The target is the acyl carrier protein from Oceanospirillales, a small helical protein that carries growing fatty acid chains on a cofactor attached to a conserved serine; the sequence used here may be one domain of it.

Target sequence: MINNEKLIDILVKSGVDVEKENIHAEQSFEDMGLDSLDMFNFFTEIDEQLGVEIPDDDFEGMNNLDEVRLYLVSKLDG

The site is strongly acidic. Target residues E30, D31, D35, D47, E48, E53, D56, D57 and E60 surround a smaller greasy patch formed by L37, M39, F40 and F59, with S36 and T44 adding polar, uncharged surface. Most of these residues lie in helices, while G33, L34, D35, E53 and I54 lie in loops.

The binder is a nanobody, numbered sequentially along the chain shown rather than by an antibody scheme.

Starting design: QVQLQESGGGSVQAGGSLRLSCVASGSTLRIIATDWYRQAPGKQRELVAGIFSNGGKRYGDFVKGRFTISRDNAKNTVYLQMDSLKPEDTAVYYCAALYRVGPRDPAQYWGHGTQVTVSS

Structure prediction before any mutation:
Amino acid sequence: MINNEKLIDILVKSGVDVEKENIHAEQSFEDMGLDSLDMFNFFTEIDEQLGVEIPDDDFEGMNNLDEVRLYLVSKLDG
Amino acid sequence: QVQLQESGGGSVQAGGSLRLSCVASGSTLRIIATDWYRQAPGKQRELVAGIFSNGGKRYGDFVKGRFTISRDNAKNTVYLQMDSLKPEDTAVYYCAALYRVGPRDPAQYWGHGTQVTVSS
Repeated sequence: MINNEKLIDILVKSGVDVEKENIHAEQSFEDMGLDSLDMFNFFTEIDEQLGVEIPDDDFEGMNNLDEVRLYLVSKLDG
Repeated sequence: QVQLQESGGGSVQAGGSLRLSCVASGSTLRIIATDWYRQAPGKQRELVAGIFSNGGKRYGDFVKGRFTISRDNAKNTVYLQMDSLKPEDTAVYYCAALYRVGPRDPAQYWGHGTQVTVSS
């Protein structure tokens, strides 16, 4: 089951320079100081842990963890 | 080899405008995203704006609608239009491009930076 706590753990594992307690699921990645490389690494870790490959064209549709969770739910349910 | 070149920096009075350009050359690889950063003396580098290959745009919270990022694919150029400039915007502005070099392999390249100075 995909929830925000799991996604936060994956984001931390991907190597971002943000403390876990400062990660909020509705906060935009850019407001957290994350750049496109950080997002690439996050999505790669998602693929490694959950087996869901996120195409480059889908990156722009996900601006925070809540949106990533909804994306993953749609891919796992469909 | 990949090269990024910023231009368009300079000195302006508060309330003025500048347009920065970032021209990418030296590779046929797919660009995933181009980001603009800035760094003022004694401060950490911070993300200003980014644009994904499909046109999706992102802005740092401090931008507050004052800056606009755009892309001209025919010229391999990303622009940062900066309006309503404040002295606090004084910094060196860098562009960086993220390329996909393998299925799980990114490569990020940086320009040399262009100085923006805003006088009160």

In the starting model, arginines face the acids: R30 in CDR1 pairs with target D56 and D57, and in CDR3 R100 pairs with D56 and R104 with D47 and E48. Greasy side chains, among them I32, F52, L98 and P106, cover the hydrophobic patch. Binder D35, in CDR1, hydrogen-bonds to target S36 although target D35, of like charge, is close by. All structures and all differences in binding described here are computed predictions; none has been measured.

Each candidate below is compared with the baseline, meaning the best design so far. The first candidate carries R58Y, in CDR2. In the baseline, R58 lies against target E30. The candidate is predicted to bind about as well as the baseline, which stays unchanged. Y58 still rests on E30, and the neighbouring loop gains hydrogen bonds to target E60 from the N54 side chain and the G56 backbone. Tyrosine gives up the positive charge but keeps enough bulk to cover E30, which may be why little changes.

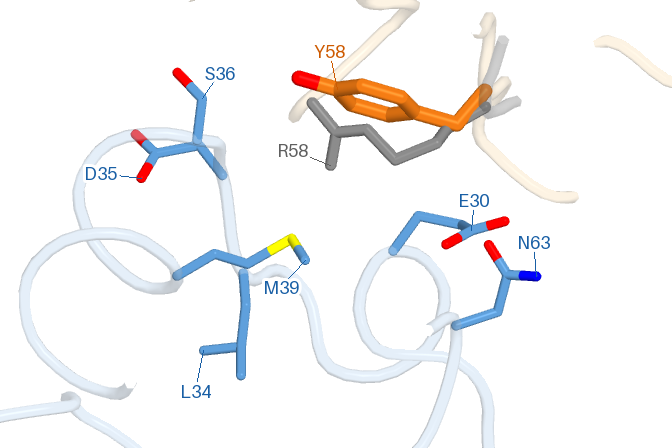
Close-up of R58Y, with the old side chain in gray, the new one in orange and target residues including E30, L34, D35 and S36 in blue. The close-ups each come from a single predicted structure, whose polar contacts are dashed; the text counts only contacts that most of the models share.

The next candidate combines two substitutions, F52Y in CDR2 and R100A in CDR3. F52 sits on target M39, F59 and E60, while R100 lies against F40 and forms a salt bridge with D56. Together the changes underperform the baseline in silico, and neither is kept. The model does not place the new side chains reliably, so their contacts cannot be read. Losing the positive charge of R100 opposite D56 is a plausible cause, but the pair is not separated here, and F52Y may contribute too.

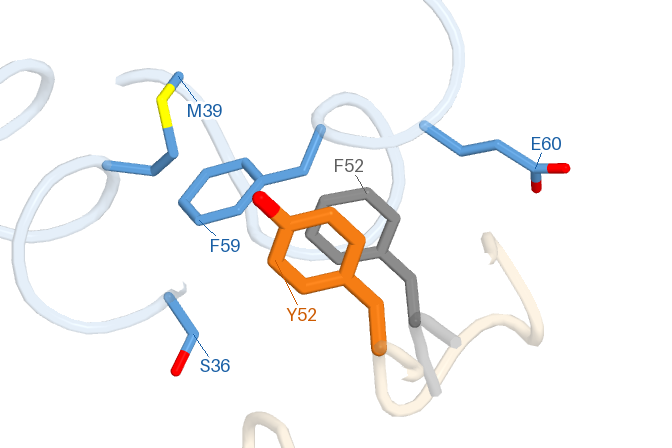
Close-up of F52Y, with target residues S36, M39, F59 and E60.

Q108N shortens a side chain late in CDR3, where Q108 lies against target L37. The candidate is predicted to perform on a par with the baseline, which again stays as it is. N108 only grazes L37, while R58 gains a hydrogen bond to target S36. The substitution keeps the same amide chemistry and removes only a little length, so a small effect is unsurprising.

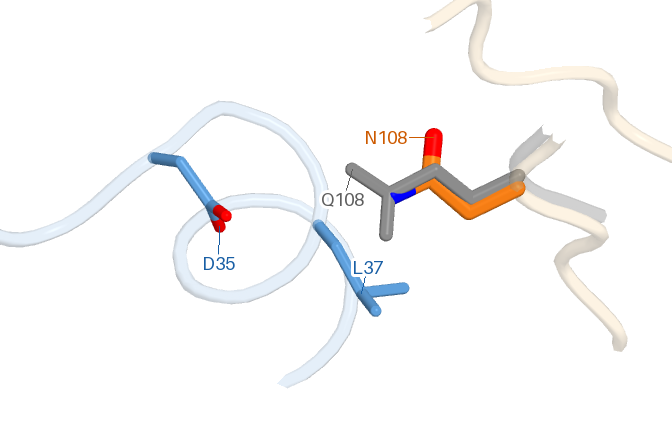
Close-up of Q108N, with target residues D35 and L37.

P106T, also in CDR3, changes a residue that covers target L37 and F40. This candidate is expected to reduce affinity, and P106 is retained. T106 still touches F40 but no longer L37; elsewhere, I32 loses its contact with F59 and R104 its contact with T44. Threonine is more polar than proline, which probably suits this greasy part of the site less well.

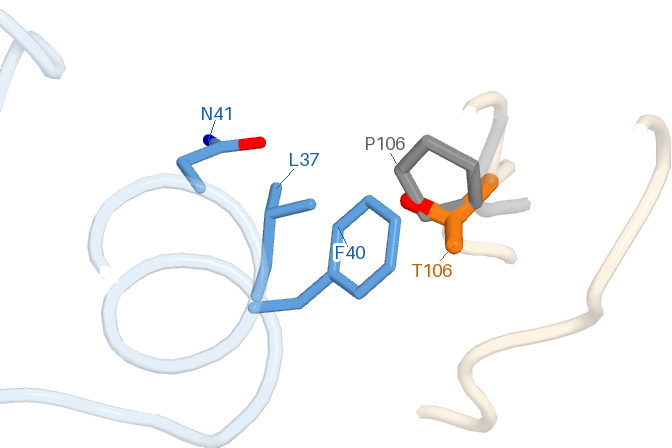
Close-up of P106T, with target residues L37, F40 and N41.

D105S replaces an acidic residue in CDR3 that comes only marginally near target F40. The candidate outperforms the baseline in silico, so S105 is carried forward. S105 is no closer to F40 than D105 was. Around it, L47 now touches target D35 and the backbone of Y59 hydrogen-bonds to E30, while R104 loses its salt bridge with E48. The direct contacts do not explain the gain; removing a negative charge that faces an acidic target is a reasonable inference.

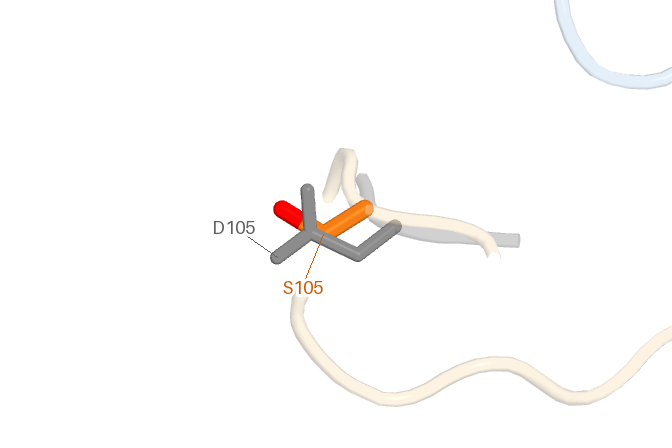
Close-up of D105S; no target residue lies close enough to be drawn.

R58Y is then tried again on the new baseline, where R58 hydrogen-bonds to the backbone of target L34. This time the substitution is predicted to bind worse, and R58 stays. Y58 lies against E30, as in the first candidate, but the bond to L34 is gone. L47 also loses target D35, F52 loses M39, and the Y59 backbone loses E30. The same substitution probably costs more here because the arginine now has a polar contact to lose.

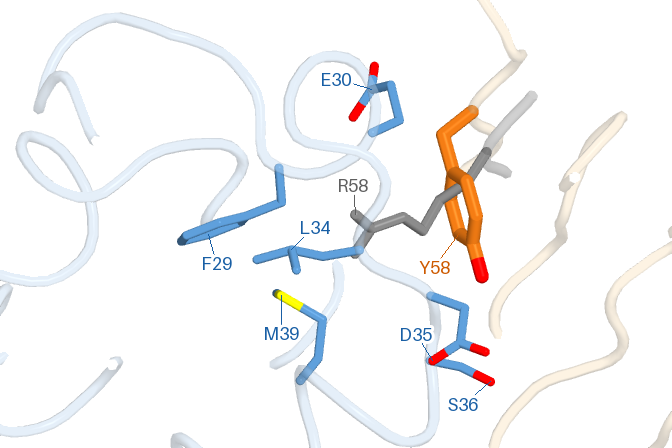
Close-up of R58Y on the design carrying S105, with target residues including E30, L34, D35 and S36.

R104N tests a CDR3 arginine that touches target T44 and E48 and forms a salt bridge with D47. The candidate underperforms in silico and is set aside. N104 keeps only the contact with T44. New contacts appear elsewhere, from L47 to E30, from the G56 backbone to E60 and from Q108 to target D35, while the Y59 backbone loses E30. Asparagine has no charge with which to pair with D47, and the new contacts do not appear to make up for that.

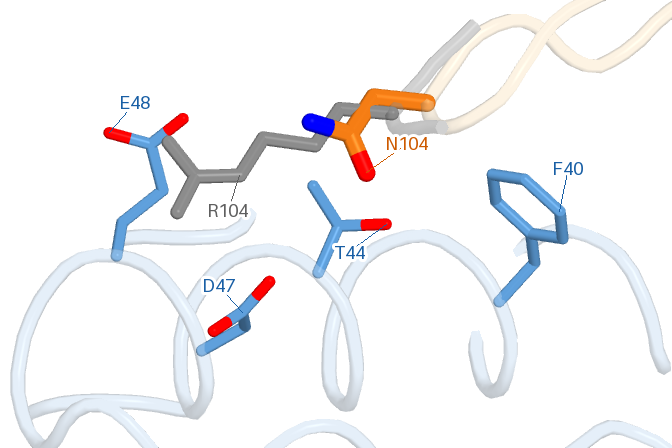
Close-up of R104N, with target residues F40, T44, D47 and E48.

The next candidate joins D35P in CDR1 with G56K in CDR2. Binder D35 hydrogen-bonds to both the side chain and the backbone of target S36, despite the like charge of target D35 nearby; G56 merely brushes E60. The combination is predicted to bind far worse than the baseline, which is left unchanged. The modelled pose is too uncertain to assign new contacts. Proline cannot reproduce the side-chain hydrogen bonds of D35, a likely contributor, though the share due to G56K is unknown.

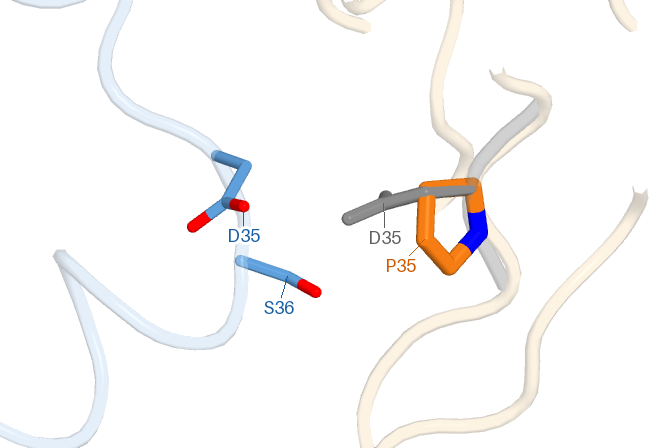
Close-up of D35P, laid onto the earlier design's pose, with target residues D35 and S36.

N54G trims a CDR2 side chain that hydrogen-bonds to the backbone of target D57 and rests on D57 and E60. The candidate is predicted to bind better, and G54 joins S105 in the baseline. G54 itself has only a marginal contact with E60, but the backbones of G55 and G56 now hydrogen-bond to that residue. A plausible reading is that the smaller residue leaves room for the loop's backbone to reach E60.

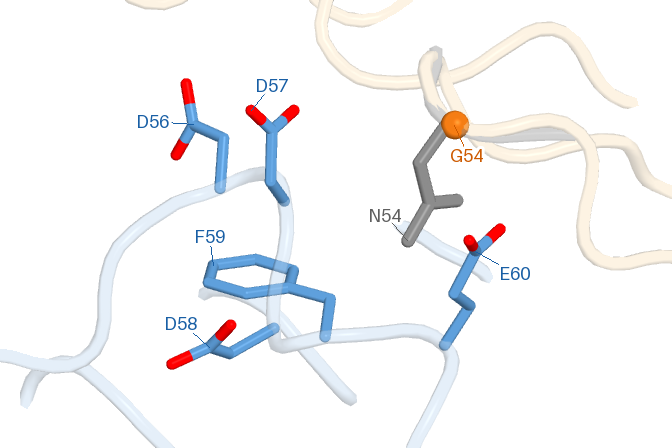
Close-up of N54G, with target residues D56, D57, D58, F59 and E60.

P106E returns to the CDR3 proline resting on target L37 and F40. The candidate is expected to reduce affinity greatly, so the proline remains. E106 makes only slight contact with L37, F40 and N41. Y37 gains target D35, F52 gains F40 and the G54 backbone gains E60, but R30 loses its salt bridge with D57, I32 loses F59, and the G55 backbone loses E60. A negative charge is likely to be unwelcome both against greasy residues and within so acidic a site.

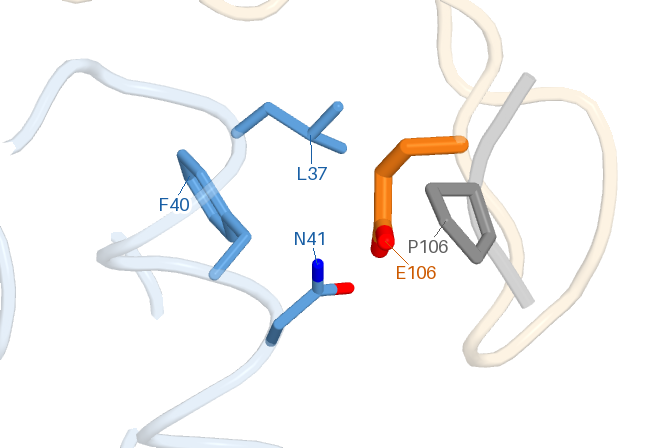
Close-up of P106E, with target residues L37, F40 and N41.

R58Y comes up once more, now on the design carrying S105 and G54. Here R58 hydrogen-bonds to the backbone of target L34 and to S36, and lies against target D35. The candidate is predicted to bind worse than the baseline, and the arginine is kept. Y58 shifts to E30. Y37 gains target D35 and the G54 backbone gains E60, while the Y59 backbone loses E30. As before, the likely cost is the loss of the arginine's polar contacts.

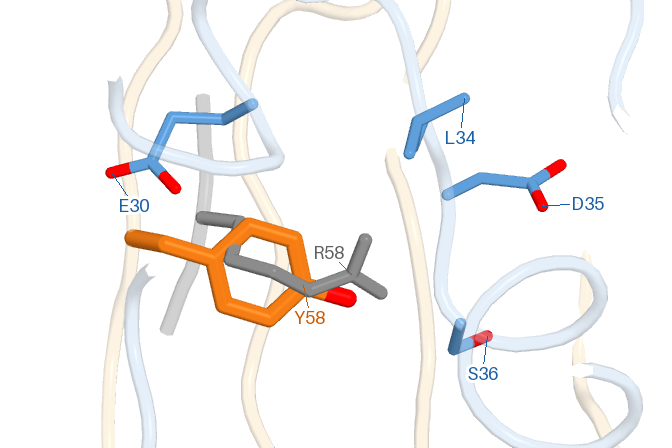
Close-up of R58Y on the design carrying S105 and G54, with target residues E30, L34, D35 and S36.

R104L puts a greasy side chain where R104 touches target T44, D47 and E48 and pairs with D47. It underperforms the baseline in silico, and R104 stays in place. L104 keeps its contact with T44 but not with the acids. R58 moves to a salt bridge with E30 and gives up its hydrogen bond to S36; Y37 gains target D35, L47 loses it, and the Y59 backbone loses E30. As with asparagine, the likely problem is the missing positive charge, which leucine's bulk does not replace.

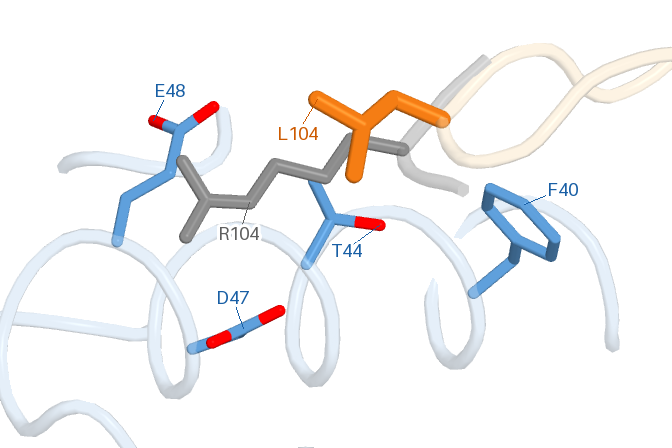
Close-up of R104L, with target residues F40, T44, D47 and E48.

Another paired candidate combines D35N in CDR1 with L98Y in CDR3. Binder D35 holds target S36 as described above, while L98 covers S36, L37 and F40. The pair is predicted to bind far worse, and neither substitution is adopted. No reliable contacts can be read for N35 or Y98. Both positions serve the centre of the interface, and the result does not show which change does the harm.

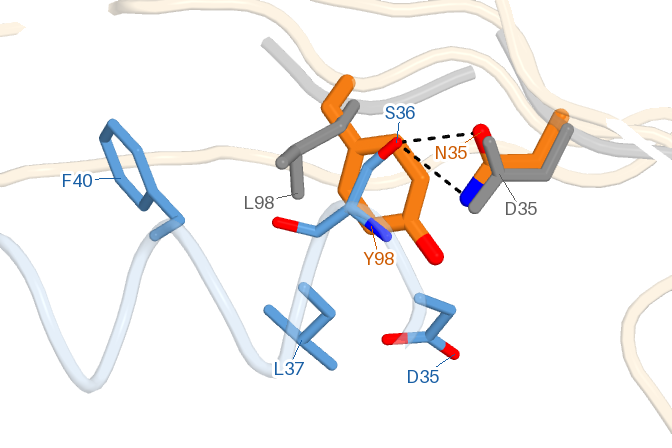
Close-up of L98Y and D35N, with target residues D35, S36, L37 and F40.

P103R introduces an arginine in CDR3 at a position whose proline makes no lasting contact with the target. The candidate is expected to enhance affinity, and R103 enters the baseline beside G54 and S105. R103 forms salt bridges with target D47 and E53. Y37 also gains target D35 and the G54 backbone gains E60, whereas F52 loses M39 and R58 loses its hydrogen bond to S36. The added positive charge opposite acids that had room for another partner is the probable reason.

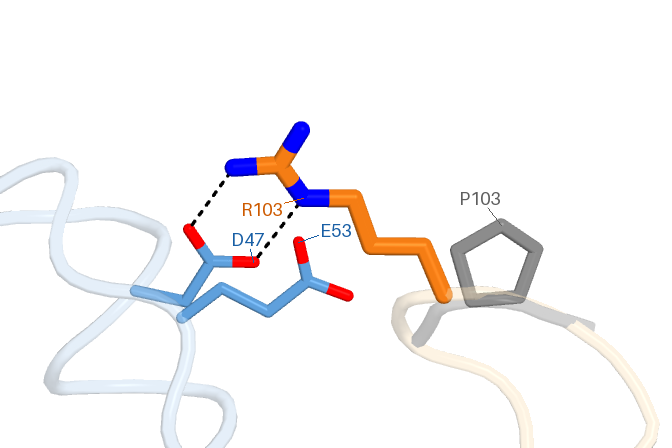
Close-up of P103R, with target residues D47 and E53.

D35N reappears together with P106L. Binder D35 still hydrogen-bonds to the side chain and backbone of target S36, and P106 still covers L37 and F40. The double substitution is predicted to bind far worse, so both original residues stay. N35 keeps its bond to the S36 side chain but not the one to the backbone, and L106 touches F40 but not L37. F52 gains S36 and R58 gains E30, while I32 loses F59 and Y37 loses target D35. The lost contacts at both positions fit the outcome, but the two effects cannot be separated.

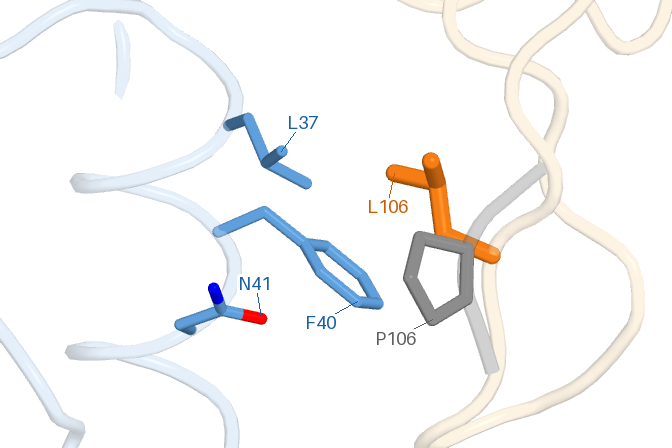
Close-up of P106L, with target residues L37, F40 and N41.

I31Y in CDR1 is paired with F52W in CDR2. I31 has no lasting contact with the target, and F52 rests on F59 and E60. The candidate outperforms the baseline in silico, and both substitutions are carried forward. Y31 still makes no lasting contact, whereas W52 covers S36, M39, F59 and E60. R30 gains contact and a salt bridge with D56, and R58 gains E30; I32 loses F40 and the Y59 backbone loses E30. The larger aromatic surface of tryptophan is a likely contributor, but I31Y is not tested alone.

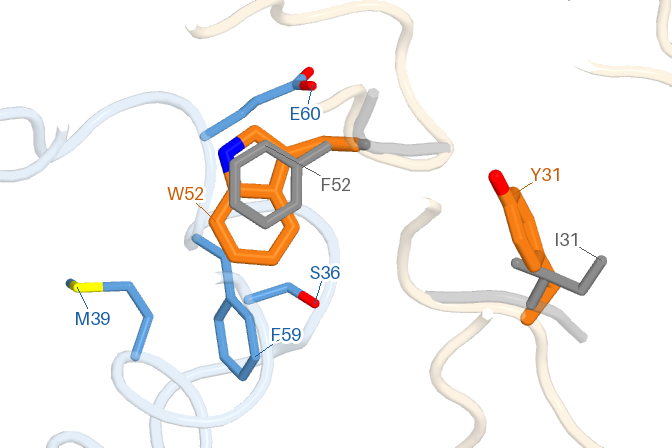
Close-up of F52W and I31Y, with target residues S36, M39, F59 and E60.

This last candidate is the best design overall, predicted to bind far better than the starting design. It carries I31Y, F52W, N54G, P103R and D105S.

Final design: QVQLQESGGGSVQAGGSLRLSCVASGSTLRYIATDWYRQAPGKQRELVAGIWSGGGKRYGDFVKGRFTISRDNAKNTVYLQMDSLKPEDTAVYYCAALYRVGRRSPAQYWGHGTQVTVSS

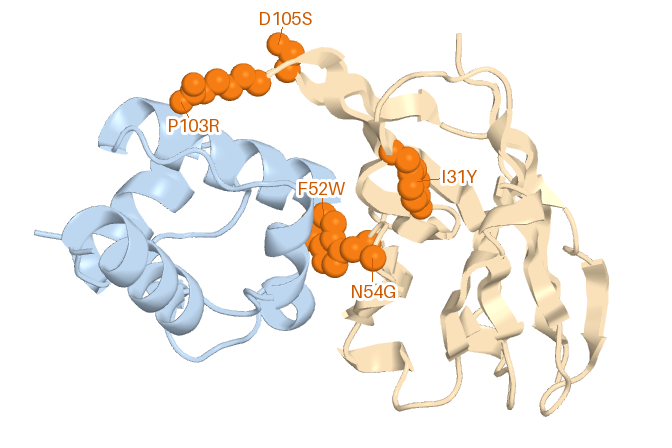
The whole final complex, with the target in pale blue, the binder in pale orange and the side chains that differ from the start as orange spheres.

The predictions favor a binder that meets this target's acids with positive charge and its small greasy patch with well-fitted hydrophobic side chains. In CDR3, position 104 calls for arginine, since both a polar and a greasy replacement are predicted to bind worse, and arginine at 103 adds pairing with target D47 and E53. R30 and R100 also face acids in the final model, although R30 is never varied and R100 is changed only alongside F52Y. Position 58 favors arginine once it makes polar contacts around target L34 and S36; before that, tyrosine is predicted to do about as well.

For the greasy patch, proline suits position 106: threonine and glutamate are both predicted to be worse there, and leucine fares badly in a pair. L98 covers the same patch, but its only replacement is also paired. At position 52, a large aromatic looks favorable, with tryptophan part of a successful pair. Binder D35 appears worth keeping for its hydrogen bonds to target S36, since every candidate that changes it falls far behind, though always with a second substitution. A small residue at 54 seems to help the CDR2 backbone reach E60, and position 108 tolerates a slightly shorter amide.

The main thing to avoid is negative charge facing this surface: removing it at 105 is predicted to help, and adding it at 106 to hurt badly. The exception is binder D35, whose hydrogen bonds may outweigh its unfavorable charge.